Substitutions in a nanobody designed against a glyoxalase-family protein

The target is a glyoxalase/fosfomycin resistance/dioxygenase domain-containing protein from Cytophagia: MNNLVSIVEIPVTNNNRAVKFYESILDIEIQSIDMQGTEMGIFPSDGQSASVVLTKGEGYEPASSGVLVHLNGGEDLEPILKKVEQFGGEILLSKTLIDEENGYFALFLDSEGNRMGLHSKK

The starting binder is a nanobody: QLQLVESGGGLVQPGGSLRLSCEASGFTFSETSMGWYRQAPGKQRELVAFIYLDGLTLFADSVKGRFTISRDNAKNTVYLQMNSLRPEDTAIYYCAKFVTGNKKTTADYWGKGTPVTVSS

The site centers on target strands carrying the hydrophobic Ile7, Ile33, Met35, Met40, Ile42 and Val53. Binder Leu47, in the framework, and Phe50, Leu56 and Leu58, in the CDR2 loop, rest on this surface, while CDR3 pairs with the backbone of target Ser32. Residues are numbered sequentially along each chain, without an antibody scheme.

All structures and binding effects here are model predictions, and experiments might show something different. Each mutant is compared with the template, the best design so far.

The first mutant, Asn102→Arg/Lys103→Tyr, alters CDR3. Asn102 grazes target Glu29, while Lys103 lies against Glu29, forms a salt bridge with target Glu23 and pairs with the Ser32 backbone. Predicted binding is weaker, and no reliable pose emerges. Losing the charge pair is a plausible cause, though the arginine may contribute.

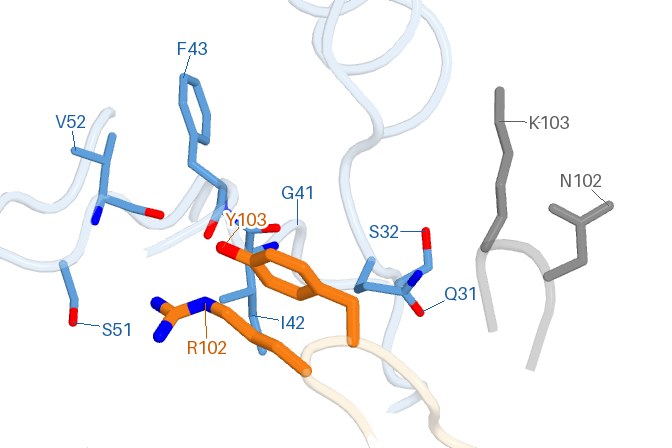
Asn102→Arg/Lys103→Tyr laid onto the template's pose, with old side chains gray, new ones orange, and target residues, including Gln31, Ser32 and Ile42, blue. Throughout, dashed lines are the polar contacts of just the one model drawn; the description keeps to bonds found in a majority of the models.

Phe50→Leu/Thr100→Val replaces a ring that touches target Ile33 and a CDR3 threonine that touches target Gln31. The pair is computed to be unfavorable. The binder's placement is uncertain, but leucine may cover Ile33 less fully than a ring does.

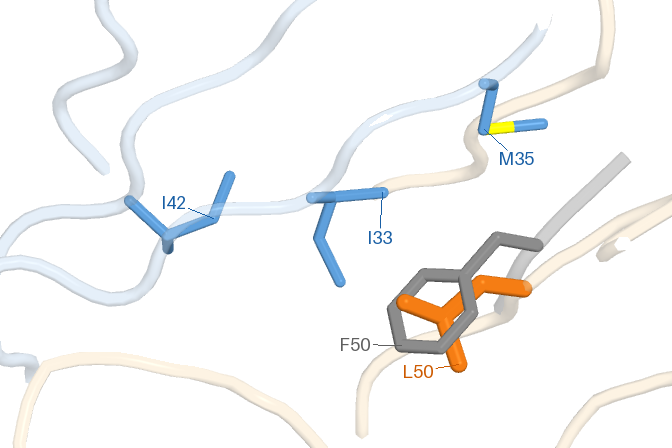
Phe50→Leu beside target Ile33, Met35 and Ile42.

In Asp54→Ser/Phe59→Ser, both original CDR2 residues make only glancing contacts, Asp54 with target Ser45 and Ser51, and Phe59 with target Met35 and Met40. Predicted binding weakens, with no dependable pose. Such light contacts explain little, although Phe59 might help support its own strand.

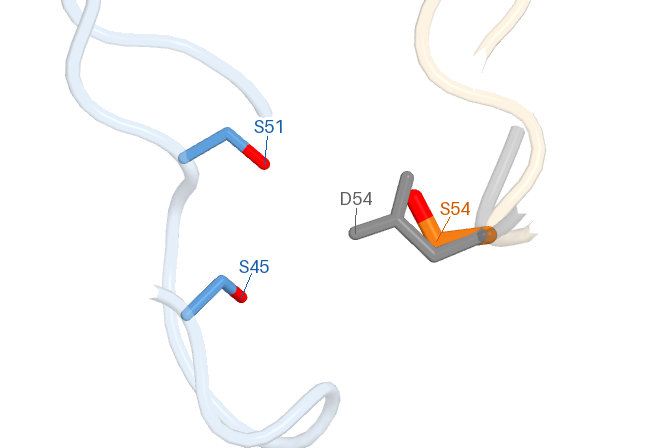
Asp54→Ser laid onto the template's pose, near target Ser45 and Ser51.

Ser33→Asn/Leu53→Ser changes a CDR1 residue and a CDR2 residue, neither in steady contact with the target. This mutant is computed to be unfavorable. It cannot be placed with confidence, and the contacts offer no explanation.

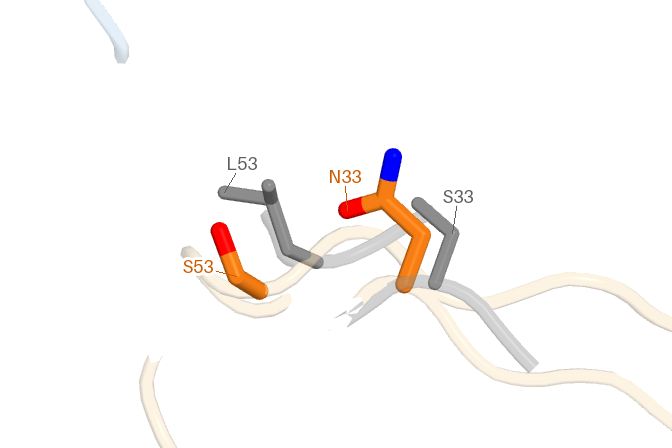
Ser33→Asn/Leu53→Ser, with no target residue near enough to draw.

Phe50→Gln/Asn102→Ser removes the ring on target Ile33 and shortens the residue that skims target Glu29. Predicted binding is weaker and the pose is unresolved. A polar amide is probably a poor partner for isoleucine, though its effect is not separated from the serine's.

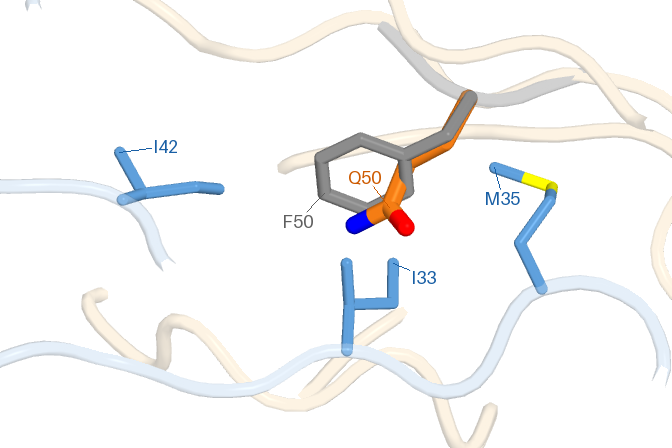
Phe50→Gln laid onto the template's pose, near target Ile33, Met35 and Ile42.

In Asp54→Tyr/Thr105→Ile, the aspartate lightly touches target Ser45 and Ser51, while the CDR3 threonine hydrogen-bonds to target Gln31 and pairs with the Ser32 backbone. Predicted binding is much stronger, and this mutant becomes the template. Tyr54 lies against the target loop of Ser45, Asp46 and Gly47. Ile105 keeps the backbone pairing and packs against target Gln31 and Ile33, although binder Phe98 leaves Ile33 and binder Lys104 loses its backbone bond to Gln31. The gain may come from burying more nonpolar surface, from removing a negative charge near target Asp46, or from both.

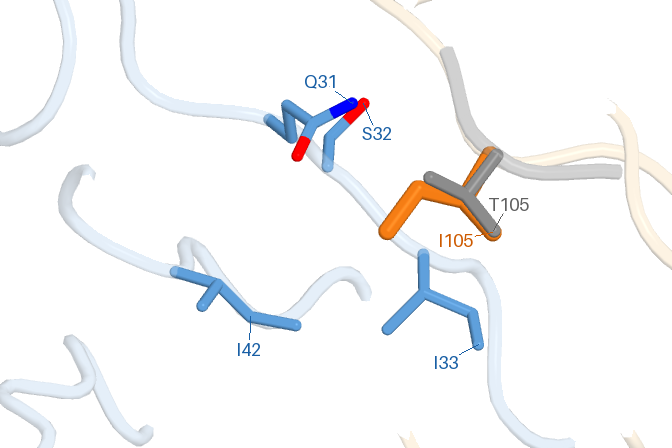
Thr105→Ile with target Gln31, Ser32, Ile33 and Ile42.

Tyr52→Leu/Gly101→Tyr acts around target Gln31, which in this template hydrogen-bonds to Tyr52 and brushes Gly101. Predicted binding is about the same, so the template stays. Leu52 reaches target Ile42, and Tyr101 finds no steady partner. The new packing may offset the lost hydrogen bond and the contacts that binder Tyr54 loses with target Ser45 and Asp46, and binder Leu56 with target Val53.

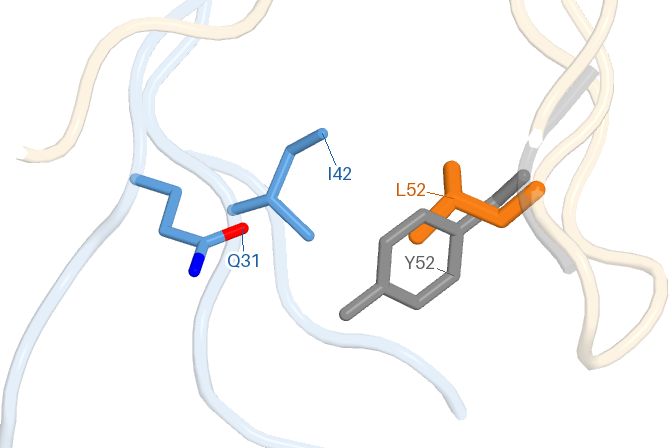
Tyr52→Leu with target Gln31 and Ile42.

Ser33→Asp/Tyr52→Asn replaces a serine with no steady target contact and the same tyrosine bonded to target Gln31. The pair is computed to be favorable and is carried forward. Neither new residue holds a target contact, so the interface does not explain the gain, but the tyrosine's hydrogen bond appears dispensable.

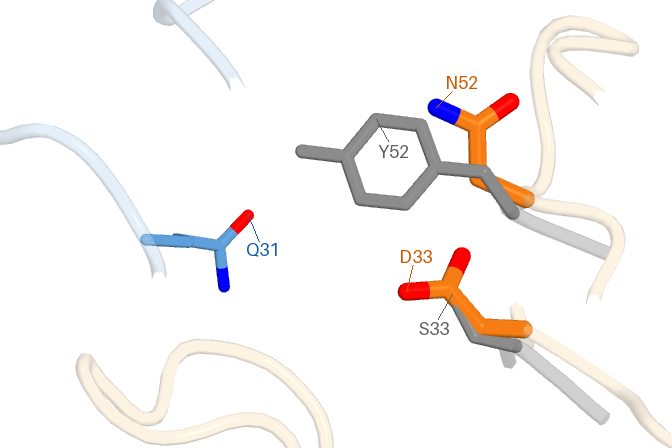
Ser33→Asp/Tyr52→Asn near target Gln31.

Tyr54→Thr/Leu56→Trp changes the ring on the target's Ser45 to Gly47 loop and the leucine nestled among target Ile7, Ile42, Ser51 and Val53. Predicted binding is much weaker. Thr54 makes no lasting contact, and Trp56 gains a hydrogen bond to Ser51 but loses Ile7. Framework contacts with target Gln36 also rearrange. The indole may be too bulky for the leucine's place, and the lost loop contact may add to the cost.

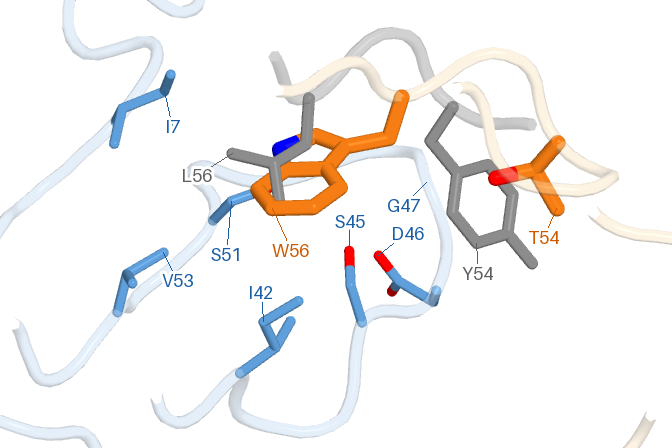
Tyr54→Thr/Leu56→Trp with target Ile7, Ile42, Ser45 to Gly47, Ser51 and Val53.

Leu56→Tyr/Phe59→Tyr replaces that same leucine and the phenylalanine at the edge of target Met35 and Met40. The combination is computed to be strongly unfavorable. Tyr56 loses target Ile42, Tyr59 only grazes Met35, and binder Tyr54 slips off target Ser45. A rigid ring at position 56 seems to fit less well than a branched aliphatic chain.

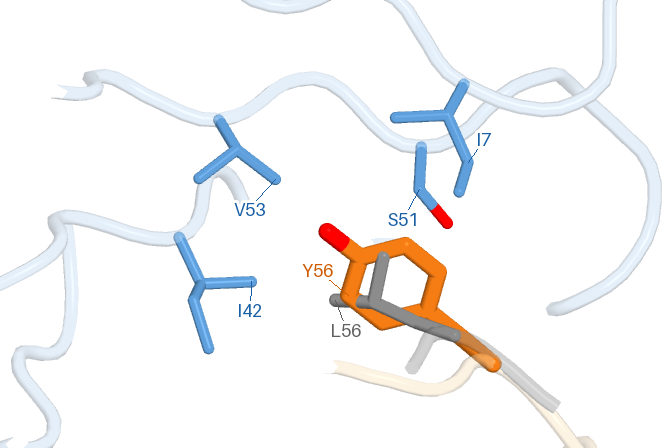
Leu56→Tyr among target Ile7, Ile42, Ser51 and Val53.

In Leu58→Thr/Ile105→Leu, the original leucine covers target Met40, Ile42 and Val53, and the isoleucine lies along target Gln31 to Ile33. Predicted binding is far weaker, and no trustworthy pose is found. The shorter, more polar threonine probably leaves the hydrophobic patch poorly covered, and moving the branch point at position 105 may also matter.

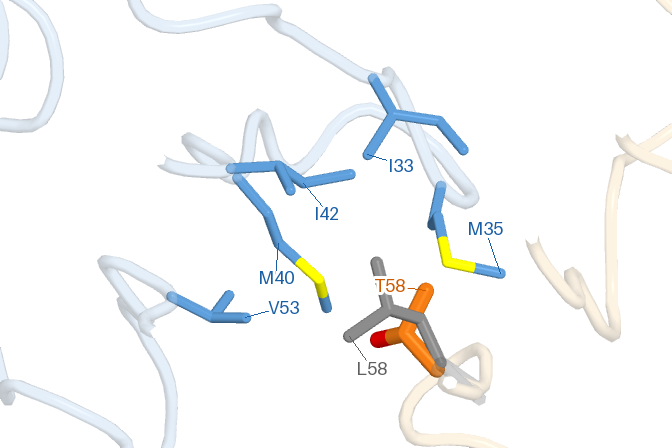
Leu58→Thr laid onto the template's pose, with target Ile33, Met35, Met40, Ile42 and Val53.

Phe50→Tyr/Thr57→Ala adds a hydroxyl to the ring on target Ile33 and trims a CDR2 residue that just reaches target Ile7. Predicted binding is essentially unchanged, and the template is retained. Tyr50 still rests on Ile33, Ala57 has no steady contact, and binder Tyr54 loses target Ser45. Beside the leucine and glutamine mutants, this suggests that position 50 prefers an aromatic ring.

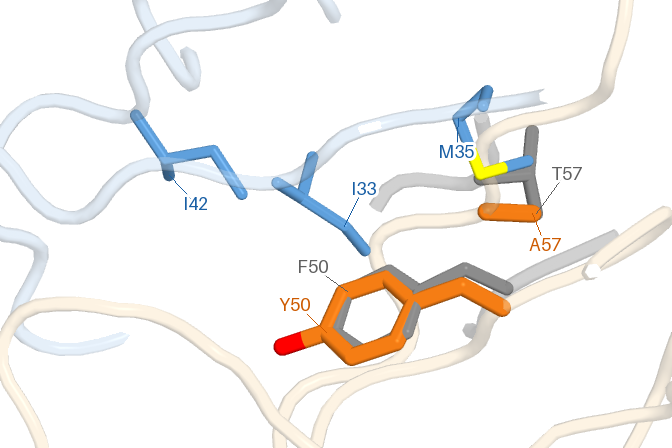
Phe50→Tyr/Thr57→Ala with target Ile33, Met35 and Ile42.

Tyr54→Lys/Gly101→Tyr exchanges the ring on target Ser45, Asp46 and Gly47 and the glycine beside target Gln31. The mutant is computed to be roughly neutral and is not kept. Lys54 touches only Gly47, Tyr101 has no stable partner, and contacts shift along CDR3. Position 54 evidently can do without a ring, perhaps because lysine is long enough to reach the loop and its charge suits the nearby Asp46.

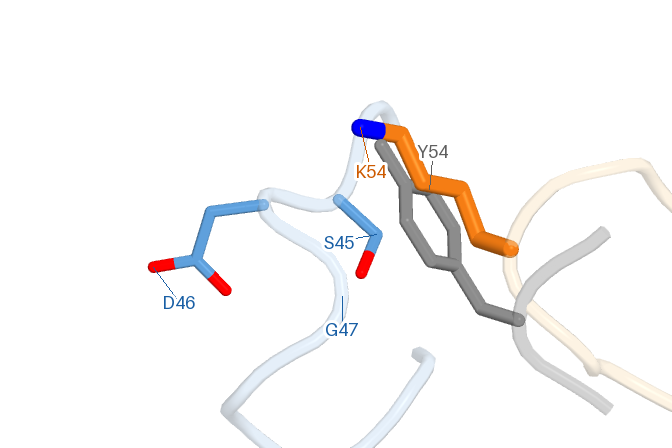
Tyr54→Lys beside target Ser45, Asp46 and Gly47.

Leu56→Pro/Ile105→Gly alters the residue on target Ile7, Ile42, Ser51 and Val53 and the one along target Gln31 to Ile33. Predicted binding is much weaker. Pro56 touches only Ser51, and Gly105 retains only the backbone pairing with Ser32. New contacts elsewhere, including binder Phe50 on target Ile42, apparently cannot replace the lost hydrophobic packing. Both substitutions could also disturb backbone geometry.

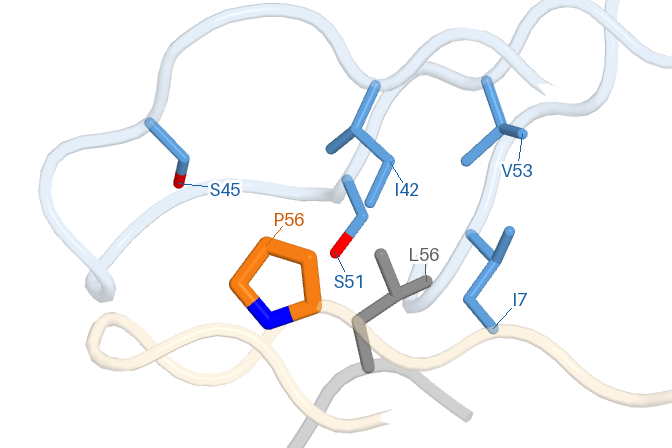
Leu56→Pro with target Ile7, Ile42, Ser45, Ser51 and Val53.

Phe59→Asn/Ile105→Leu replaces the ring that skirts target Met35 and Met40 and the isoleucine on target Gln31 to Ile33. The pair is computed to be highly unfavorable, leaving the pose in doubt. As with serine, a small polar residue at position 59 may undermine CDR2, though the leucine could share the blame.

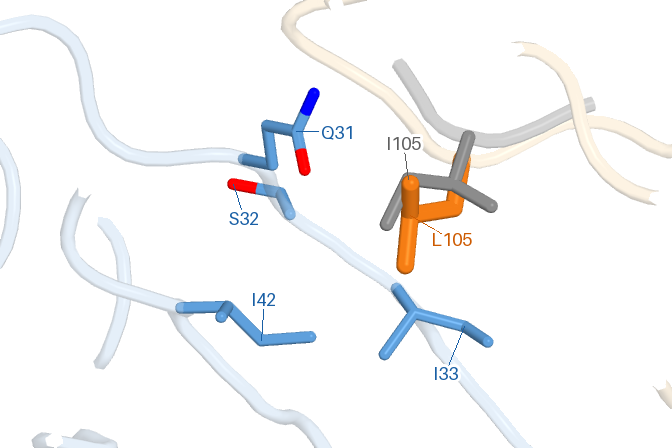
Ile105→Leu with target Gln31, Ser32, Ile33 and Ile42.

In Leu53→Lys/Thr57→Ala, the leucine has no steady target contact and the threonine only brushes target Ile7. Predicted binding is stronger, and both substitutions enter the template. Neither new residue engages the target steadily, but binder Leu47 gains a backbone hydrogen bond to target Gln36. That bond also appears in the Tyr54→Thr/Leu56→Trp and Tyr54→Lys/Gly101→Tyr mutants, so it is an incomplete explanation. Lysine may simply suit a position outside the interface better than leucine does.

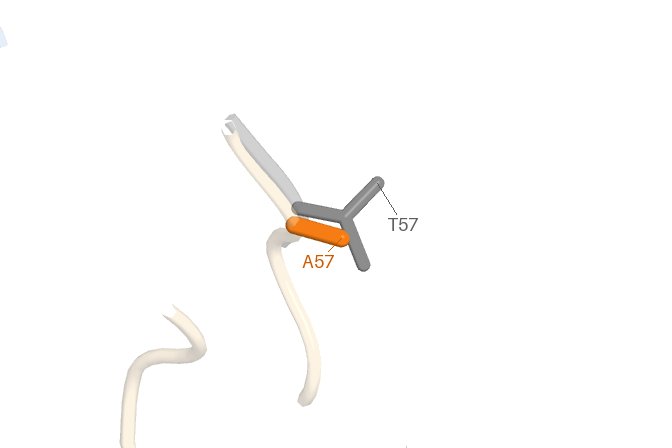
Thr57→Ala, with no target residue near enough to draw.

Lys103→Asn/Ile105→Leu changes the lysine that bridges to target Glu23, lies on Glu29 and hydrogen-bonds to the Ile30 backbone, together with the isoleucine on target Gln31 to Ile33. Predicted binding is weaker, so the template stands. Asn103 keeps only its backbone pairing with target Ser32, whereas Leu105 keeps its own pairing and still touches Gln31 and Ile33. The lost lysine contacts are a likely cause, but every mutant containing Leu105 is computed to be unfavorable, so both may contribute.

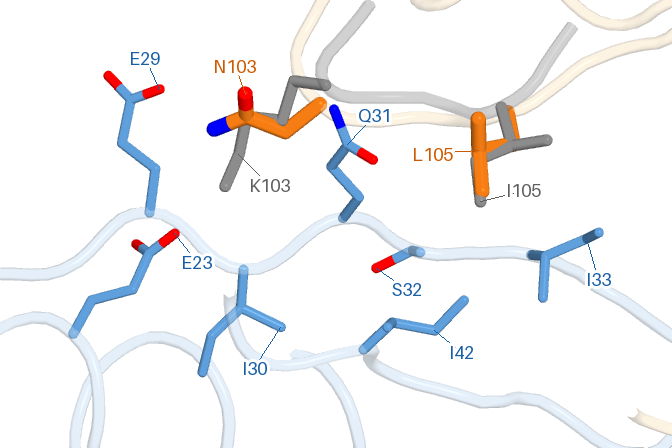
Lys103→Asn/Ile105→Leu with target Glu23, Glu29 to Ile33, and Ile42.

The best design carries Ser33→Asp/Tyr52→Asn/Leu53→Lys/Asp54→Tyr/Thr57→Ala/Thr105→Ile. Its predicted binding is much stronger than that of the starting nanobody, and its interface is modelled with confidence.

Its sequence is: QLQLVESGGGLVQPGGSLRLSCEASGFTFSETDMGWYRQAPGKQRELVAFINKYGLALFADSVKGRFTISRDNAKNTVYLQMNSLRPEDTAIYYCAKFVTGNKKITADYWGKGTPVTVSS

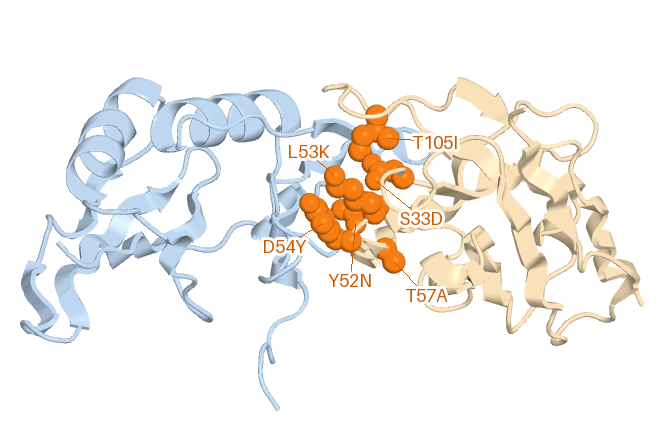
The final complex, with the target pale blue, the binder pale orange and the side chains that differ from the start as orange spheres.

The predictions favor a binder that covers this target's hydrophobic strands with closely fitting side chains, although substitutions made in pairs leave each individual preference an inference. The favored core has an aromatic ring at position 50 against target Ile33, leucines at 56 and 58 over target Ile7, Met40, Ile42 and Val53, and isoleucine at 105 along target Gln31 to Ile33. Around it, the predictions favor lysine at 103 facing target Glu23, a long side chain such as tyrosine or lysine at 54, and phenylalanine at 59. The best design also preserves CDR3 backbone pairing with target Ser32 and framework contacts with target Ile33, Met35 and Gln36.

Binder positions 33, 52, 53, 57 and 101 leave room for variation, with effects that contacts do not readily explain. The changes the predictions disfavor are bulky rings or proline at 56, small polar residues at 58 or 59, loss of the ring at 50 or the charge at 103, and leucine or glycine at 105.